The target is protein YciN from Providencia: MQDNIQYITKDKLIEKANKIIQEHDDFIHGMFVDSVEQHRDTLVFKGEFFLDANGIPTTKSTAAFNMYKHLSHILSAQFHLK

The starting binder is a nanobody (VHH): QVQLVETGGGLVQAGGSLRLSCAASGNTSGLVFMGWYRQAPGKQRELVAAINYDGMTKYADSVQGRFTISRDNAKNAVYLQMNSLTPEDTAVYFCNASEPNPYSDEHLETYWGQGTQVTVSS

Modelled complex:
Amino acid sequence: MQDNIQYITKDKLIEKANKIIQEHDDFIHGMFVDSVEQHRDTLVFKGEFFLDANGIPTTKSTAAFNMYKHLSHILSAQFHLK
Amino acid sequence: QVQLVETGGGLVQAGGSLRLSCAASGNTSGLVFMGWYRQAPGKQRELVAAINYDGMTKYADSVQGRFTISRDNAKNAVYLQMNSLTPEDTAVYFCNASEPNPYSDEHLETYWGQGTQVTVSS
Repeated sequence: MQDNIQYITKDKLIEKANKIIQEHDDFIHGMFVDSVEQHRDTLVFKGEFFLDANGIPTTKSTAAFNMYKHLSHILSAQFHLK
Repeated sequence: QVQLVETGGGLVQAGGSLRLSCAASGNTSGLVFMGWYRQAPGKQRELVAAINYDGMTKYADSVQGRFTISRDNAKNAVYLQMNSLTPEDTAVYFCNASEPNPYSDEHLETYWGQGTQVTVSS
């Protein structure tokens, strides 16, 4: 079988995602994910978005959204939630 | 320069629905975030929902599952579908948009609409 999609629990997937974040060249201190949902074949990650005290996105928010999109892209090719 | 105009507010009974719209005009090509904020009397303005250019979203916990933000990049518009409304959702709702600020490493340049009143009666 050419497909290596693995079924995984939410907790283990979040753990893997946070390891990838911490090792990524674009890591920002405080960046993390704490949830993931399966939408068809796509994993959607959520976590720290670096909003200011008024809830307004900051420059770090751009990096966070881009990182969580990156996680979705690479991990959806490998994993599916149980 | 970006101008934001909200529409769709009004009076609605608890349990009802409203759809807010916000149109952006002016130099809109750099907008990376759009969103909805609300302010009830005597309270601070708070995030309701934000969406980036690629469609990634963030919701306040109090509206998760009831509200849906969406974005039409061709029209430079953002929408908020508000379902299962309760009196606690009563507020002025503001559209917001943000773009990179070349003079700040930390803050985006942001723009606000004038707001639209949403009133939810019991």

Residues are numbered sequentially along each chain, not by an antibody scheme. All structures and binding outcomes here are computed predictions, with nothing measured in the lab.

The site on the target includes a strand (Val44 to Lys46), a loop (Phe49 to Thr58) and a helix (Thr59 to Lys69). The nanobody's Phe33 lies where loop meets helix, while its CDR2 reaches the target's Phe49, Leu51, Phe65, Tyr68 and Lys69. CDR3 runs past the target's Pro57, Thr58 and Thr59, and the framework's Tyr37 and Trp112 meet the target's Ile56.

Each design is built on, and compared with, the current lead, which at first is the starting nanobody. All changes are to the binder.

## Design 1: F33S

Does F33S weaken or strengthen the predicted association with the target?

Result: It weakens it sharply.

The binder's Phe33, in CDR1, rests against the target's Pro57, Ser61, Thr62 and Phe65. With serine there, the model cannot place the binder reliably. A small hydroxyl side chain probably leaves bare the surface that the ring covered, so the lead stays as it is.

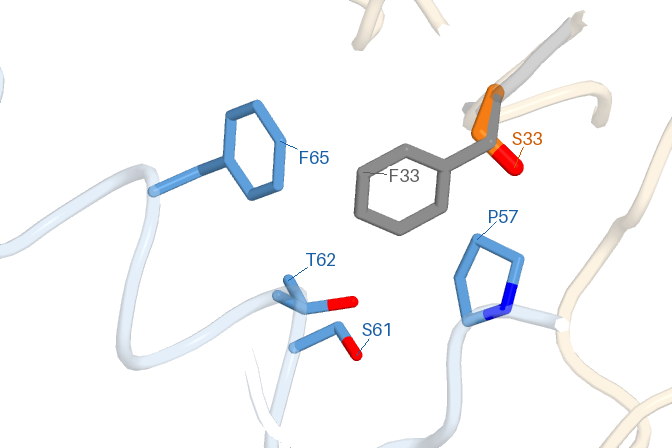
F33S overlaid on the lead's pose, with the old side chain in gray, the new one in orange, and the target's Pro57, Ser61, Thr62 and Phe65 in blue. Here and below, any dashes link polar atoms that lie close in one sampled model; some don't hold up in repeat predictions, and the text doesn't count them.

## Design 2: F33I + S104Q

Is F33I + S104Q a gain, a loss or neutral for predicted binding?

Result: A large loss.

No dependable complex emerges. Isoleucine keeps binder position 33 hydrophobic but lacks the broad face of a ring, while Ser104, in CDR3, only grazes the target's Thr59. That makes F33I the likelier cause, although the pair does not separate them.

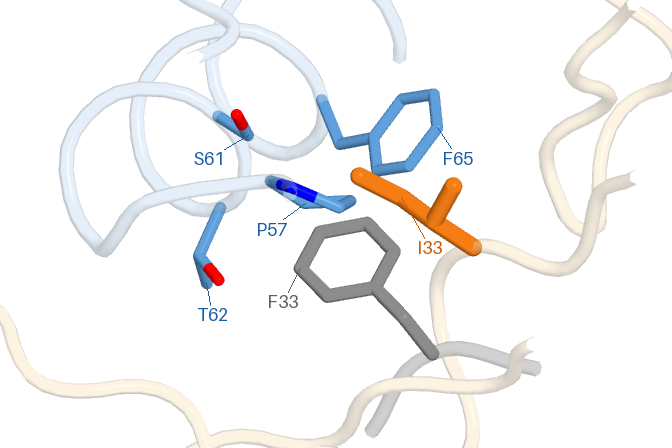
F33I with the target's Pro57, Ser61, Thr62 and Phe65.

## Design 3: L108W

Would L108W hurt how this binder sticks to the target?

Result: Yes, it is predicted to hurt badly.

The binder's Leu108, in CDR3, nestles against the target's Pro57, Thr58 and Thr59. With tryptophan, the binder's placement becomes uncertain. The rigid double ring may be too bulky for a spot that leucine already fills.

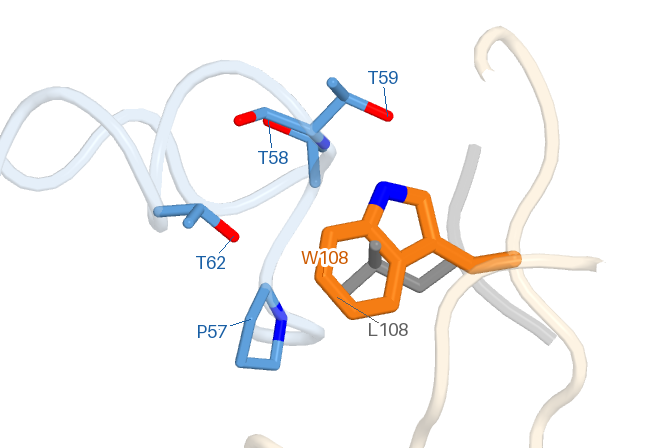
L108W overlaid on the lead's pose, with the target's Pro57, Thr58, Thr59 and Thr62.

## Design 4: M56L

Should we expect M56L to leave binding intact, or change it?

Result: It should leave it about intact.

The binder's Met56, in CDR2, leans on the target's Phe65 and Tyr68. Leucine keeps those contacts and also reaches the target's Lys69. Two hydrophobic side chains of similar size seem to do much the same job, and the lead keeps methionine.

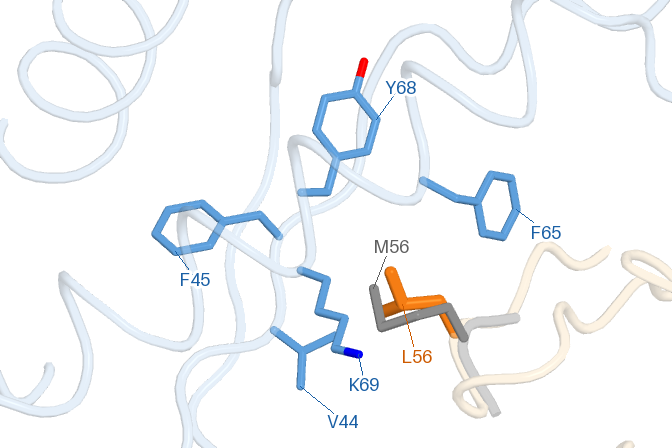
M56L with the target's Val44, Phe45, Phe65, Tyr68 and Lys69.

## Design 5: S104D

Is the predicted effect of S104D on affinity positive, negative or null?

Result: Essentially null.

Like the serine it replaces, the binder's Asp104 only brushes the target's Thr59. The new charge finds no partner on the target, which plausibly explains why so little happens. The change is not kept.

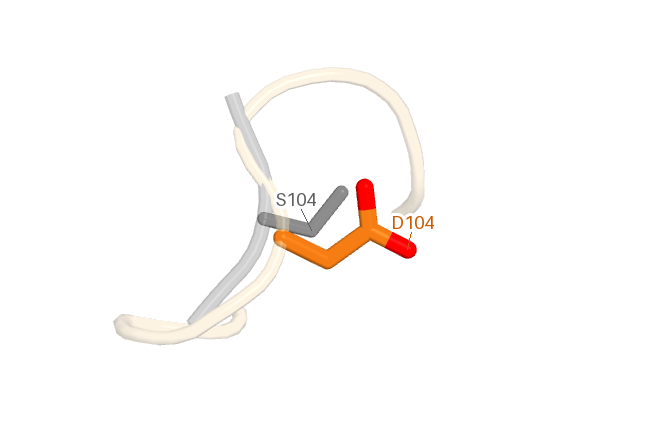
S104D, with no target residue near enough to be drawn.

## Design 6: F33L

Does F33L weaken or strengthen the modelled association?

Result: It weakens it greatly.

The model finds no trustworthy arrangement for this complex. Leucine is large and oily, yet it does not stand in for the binder's Phe33 against the target's Pro57 and Phe65. Since this is a lone change, it suggests that the ring's size and flat shape matter beyond hydrophobicity.

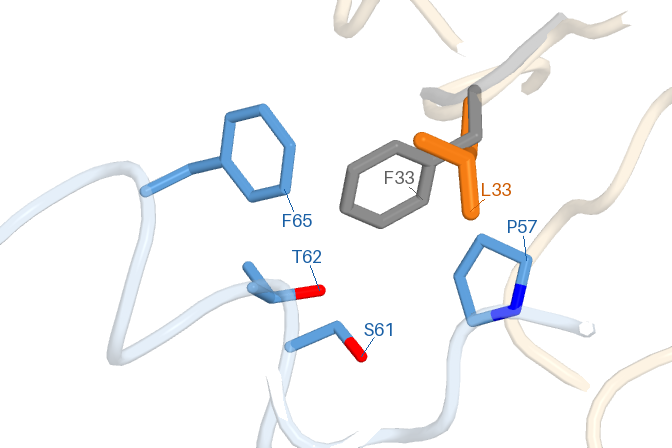
F33L overlaid on the lead's pose, with the target's Pro57, Ser61, Thr62 and Phe65.

## Design 7: D54E + L108F

Does D54E + L108F count as a gain, a loss or neutral for predicted binding?

Result: A heavy loss.

In the lead, Asp54 of CDR2 forms a salt bridge with the target's Lys69. Glutamate keeps the charge on a longer arm, while phenylalanine puts a ring where Leu108 meets the target's Pro57. The variant has no well-defined binding position. Crowding at 108 would echo L108W, but this design alone cannot assign the blame.

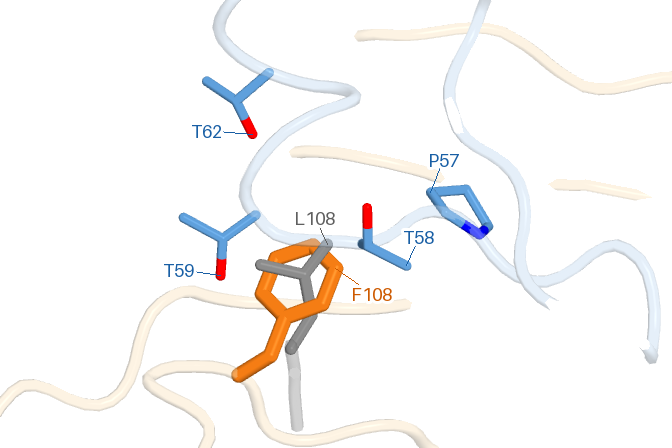
L108F overlaid on the lead's pose, with the target's Pro57, Thr58, Thr59 and Thr62.

## Design 8: F33T + H107A

Would F33T + H107A hurt the binder's hold on the target?

Result: Yes, severely, according to the prediction.

The model cannot settle on a complex. The binder's His107, in CDR3, has only a glancing contact with the target's Thr59, whereas threonine removes the well-packed ring at 33. The earlier substitutions there point toward F33T, though H107A is not tested alone.

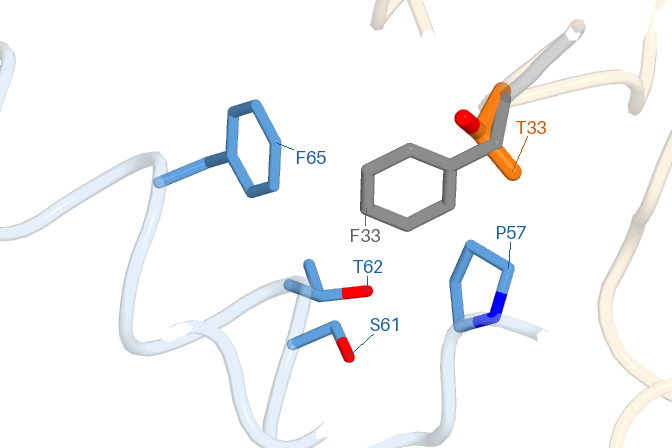
F33T overlaid on the lead's pose, with the target's Pro57, Ser61, Thr62 and Phe65.

## Design 9: D54I + L108F

Should we expect D54I + L108F to preserve binding, or change it?

Result: Expect a change, much for the worse.

Isoleucine at binder position 54 cannot form a salt bridge with the target's Lys69, and phenylalanine again adds bulk beside the target's Pro57 to Thr59. Either could explain why the predicted complex is unreliable.

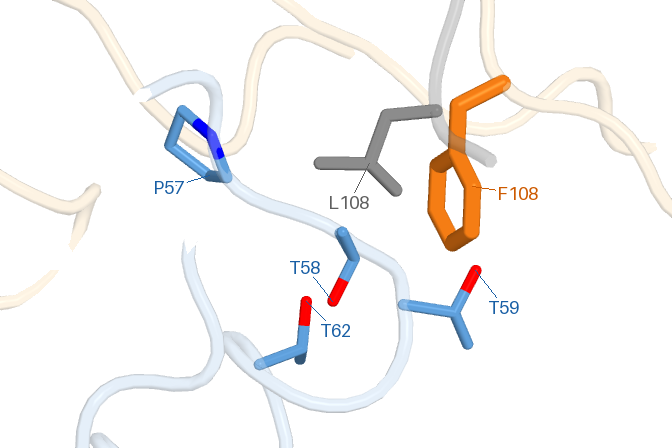
L108F overlaid on the lead's pose, with the target's Pro57, Thr58, Thr59 and Thr62.

## Design 10: D54E

Is the computed effect of D54E on affinity positive, negative or null?

Result: Null, or close to it.

The binder's Glu54 retains both the packing and the salt bridge with the target's Lys69, whose flexible side chain can presumably meet either acid. The lead keeps aspartate. Because D54E is tolerated alone, L108F becomes the likely source of the loss in design 7.

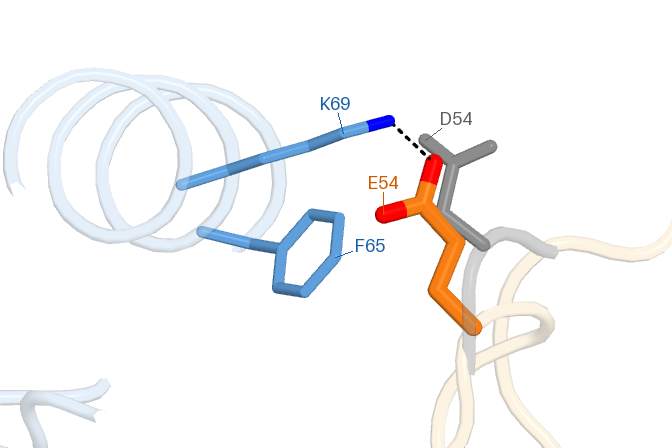
D54E with the target's Phe65 and Lys69.

## Design 11: K58Y

Does K58Y weaken or strengthen the predicted association?

Result: It strengthens it.

The binder's Lys58, in CDR2, lies across the target's Phe49 and Leu51. Tyrosine touches the same residues, and an aromatic ring probably suits this oily patch better than a chain with a charged tip. New contacts also appear nearby: the binder's Phe33 and Ala50 now reach the target's Phe49, and its framework Leu47 meets the target's Leu51. This design becomes the current lead.

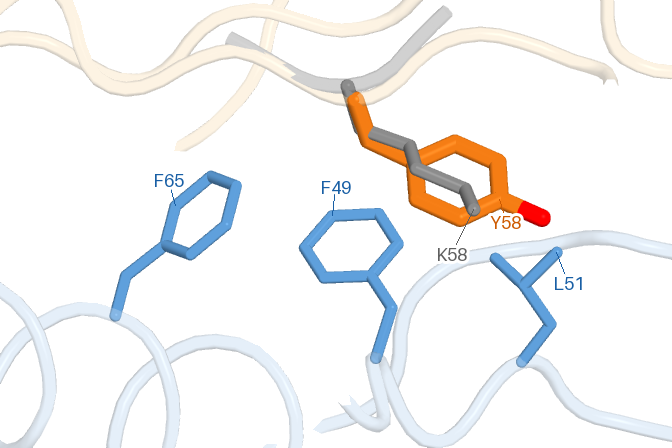
K58Y with the target's Phe49, Leu51 and Phe65.

## Design 12: N52D + E106S

Is N52D + E106S a gain, a loss or neutral for modelled binding?

Result: A gain.

The binder's Asp52, in CDR2, keeps asparagine's contact with the target's Phe65 and adds a salt bridge to the target's Lys69. In CDR3, Ser106 preserves the backbone-to-backbone hydrogen bond with the target's Thr59, though another hydrogen bond to that residue disappears.

The new charge pairing is an appealing explanation, but neither change is tested alone. Both join K58Y in the current lead.

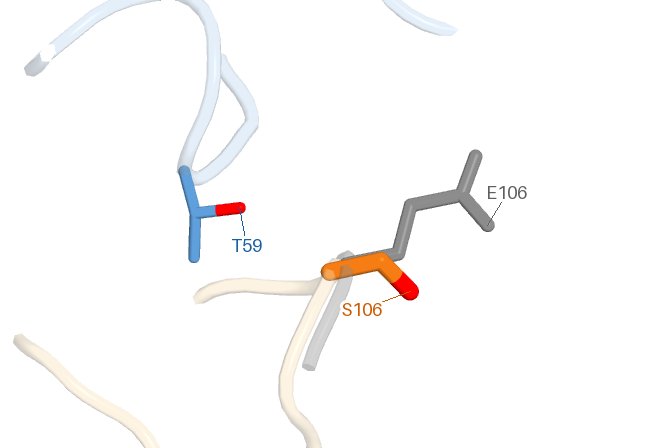
E106S with the target's Thr59.

## Design 13: F33E + D52E

Would F33E + D52E hurt how well the binder sticks?

Result: Yes, it is expected to hurt a great deal.

No credible binding position remains. Glutamate at binder position 33 puts a charge among the target's Phe49, Pro57 and Phe65, where it would be costly to bury. Lengthening the binder's Asp52 might also disturb its salt bridge with the target's Lys69, but the pair cannot tell us that.

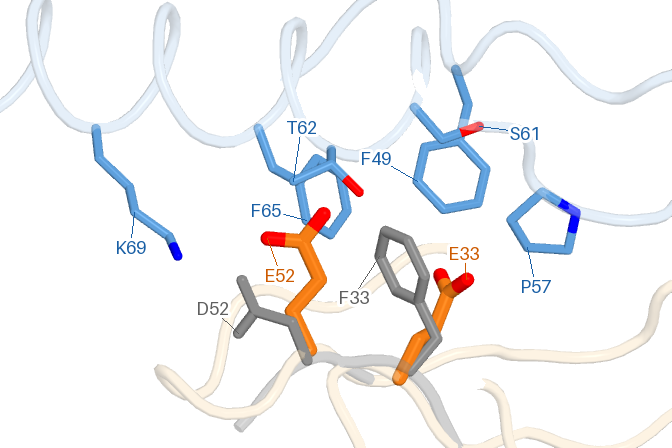
F33E + D52E overlaid on the lead's pose, with the target's Phe49, Pro57, Ser61, Thr62, Phe65 and Lys69.

## Design 14: F33R + T57D

Should we expect F33R + T57D to leave binding as it is, or change it?

Result: Change it, and far for the worse, in the prediction.

Arginine brings a positive charge to the largely nonpolar surroundings of the binder's Phe33. Thr57, in CDR2, hydrogen bonds to the target's Lys46 in the current lead, and aspartate could in principle pair with that lysine. The complex is too uncertain to show whether it does. Losing the ring is the likelier problem, though it is not isolated here.

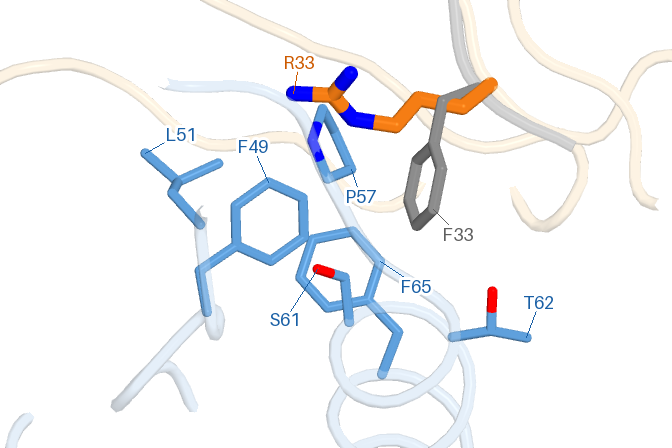
F33R overlaid on the lead's pose, with the target's Phe49, Leu51, Pro57, Ser61, Thr62 and Phe65.

## Design 15: L108N

Is the predicted effect of L108N on affinity positive, negative or null?

Result: Strongly negative.

The binder's Asn108 makes a hydrogen bond to the backbone of the target's Pro57, but leucine's packing against Pro57, Thr58 and Thr59 is gone. The polar bond apparently does not make up for it. Taken with the aromatic variants, this suggests that the position needs both leucine's oiliness and its moderate size.

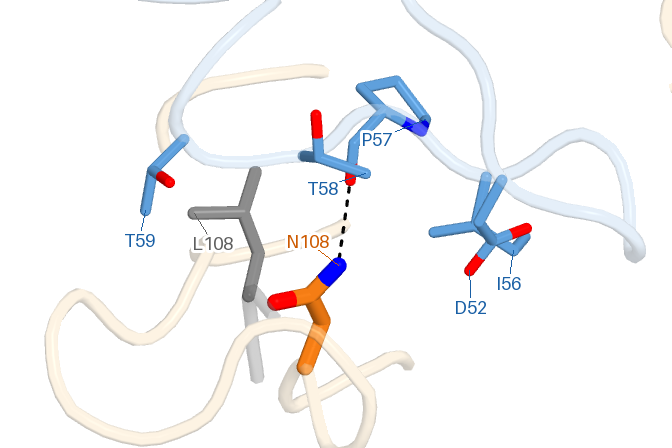
L108N with the target's Asp52, Ile56, Pro57, Thr58 and Thr59.

## Design 16: A50G + S106R

Does A50G + S106R weaken or strengthen the computed association?

Result: It weakens it substantially.

The model no longer docks the binder with any certainty. Glycine removes the methyl group with which Ala50, in CDR2, touches the target's Phe49, and makes the backbone more flexible. Arginine adds bulk and positive charge where the binder's Ser106 bonds to the target's Thr59 through the backbone. The contacts do not reveal which change matters more.

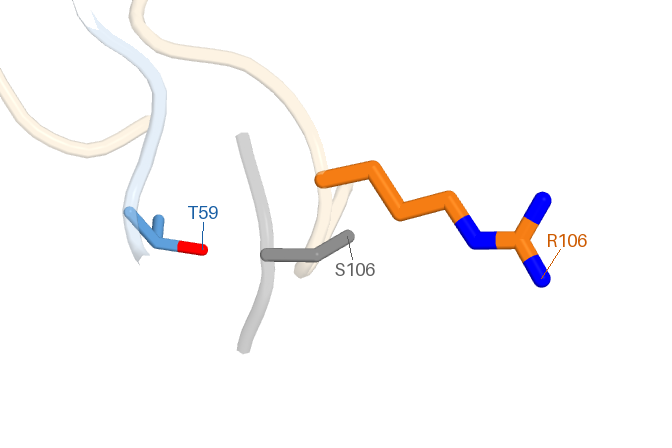
S106R with the target's Thr59.

## Design 17: M56L + T110Q

Does M56L + T110Q count as a gain, a loss or neutral for predicted binding?

Result: A gain.

In the current lead, Met56 touches the target's Phe65, Tyr68 and Lys69. Leucine keeps Phe65 and exchanges the others for the target's Lys46. In CDR3, Thr110 scarcely reaches the target's Ile56, while the longer glutamine settles against it.

M56L made little difference in design 4, which hints that T110Q helps. The lead has changed since then, however, so the credit stays with the pair, and both are kept.

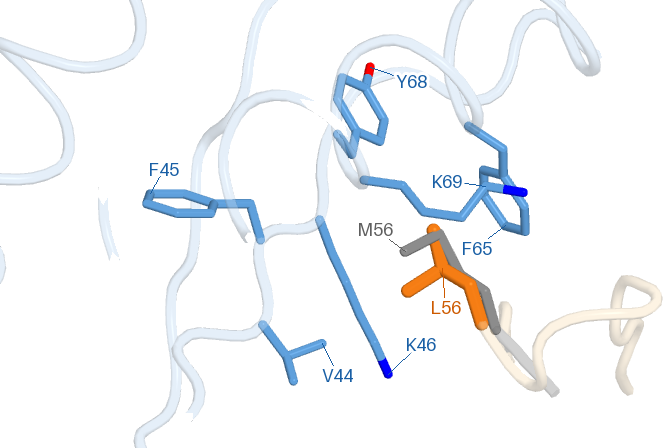
M56L with the target's Val44, Phe45, Lys46, Phe65, Tyr68 and Lys69.

## The final design

The best design overall carries N52D + M56L + K58Y + E106S + T110Q. Its predicted binding is far better than that of the starting nanobody, and its interface is modelled with confidence.

Its sequence is: QVQLVETGGGLVQAGGSLRLSCAASGNTSGLVFMGWYRQAPGKQRELVAAIDYDGLTYYADSVQGRFTISRDNAKNAVYLQMNSLTPEDTAVYFCNASEPNPYSDSHLEQYWGQGTQVTVSS

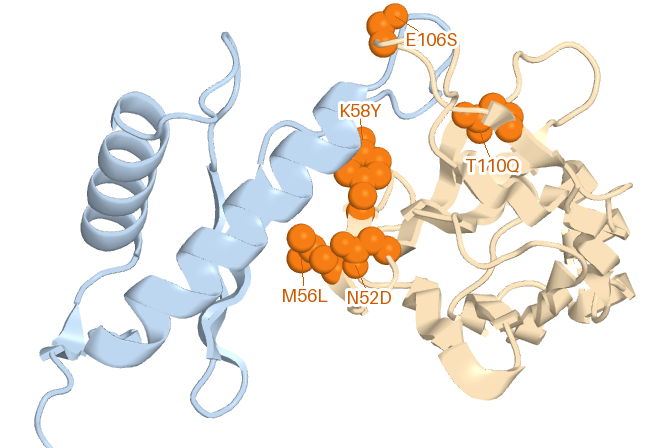
The whole final complex, with the target in pale blue, the binder in pale orange and the side chains that differ from the start as orange spheres.

## What this target wants

The predictions favor close nonpolar packing at two binder positions above all. Position 33 prefers phenylalanine, set among the target's Phe49, Pro57, Ser61, Thr62 and Phe65. Position 108 prefers leucine, along the target's Pro57 to Thr59.

Around them, the models favor tyrosine at binder position 58, covering the target's Phe49 and Leu51 with help from the binder's Leu47 and Ala50. The target's Lys69 pairs with acids at binder positions 52 and 54, and either aspartate or glutamate serves at 54. Binder position 56 accepts leucine or methionine beside the target's Phe65.

The best model also places the binder's Tyr37, Gln110 and Trp112 around the target's Ile56. Hydrogen bonds link the binder's Tyr37 to the target's Gly55 backbone, its Thr57 to Lys46, and the backbone of its Asp105 and Ser106 to Thr59. An acid at the peripheral position 104 offers no predicted benefit.

The predictions argue against small, aliphatic or charged replacements for the binder's Phe33, against combining glycine at 50 with arginine at 106, and against swapping Leu108 for a bulky ring or a polar amide, even one that gains a hydrogen bond.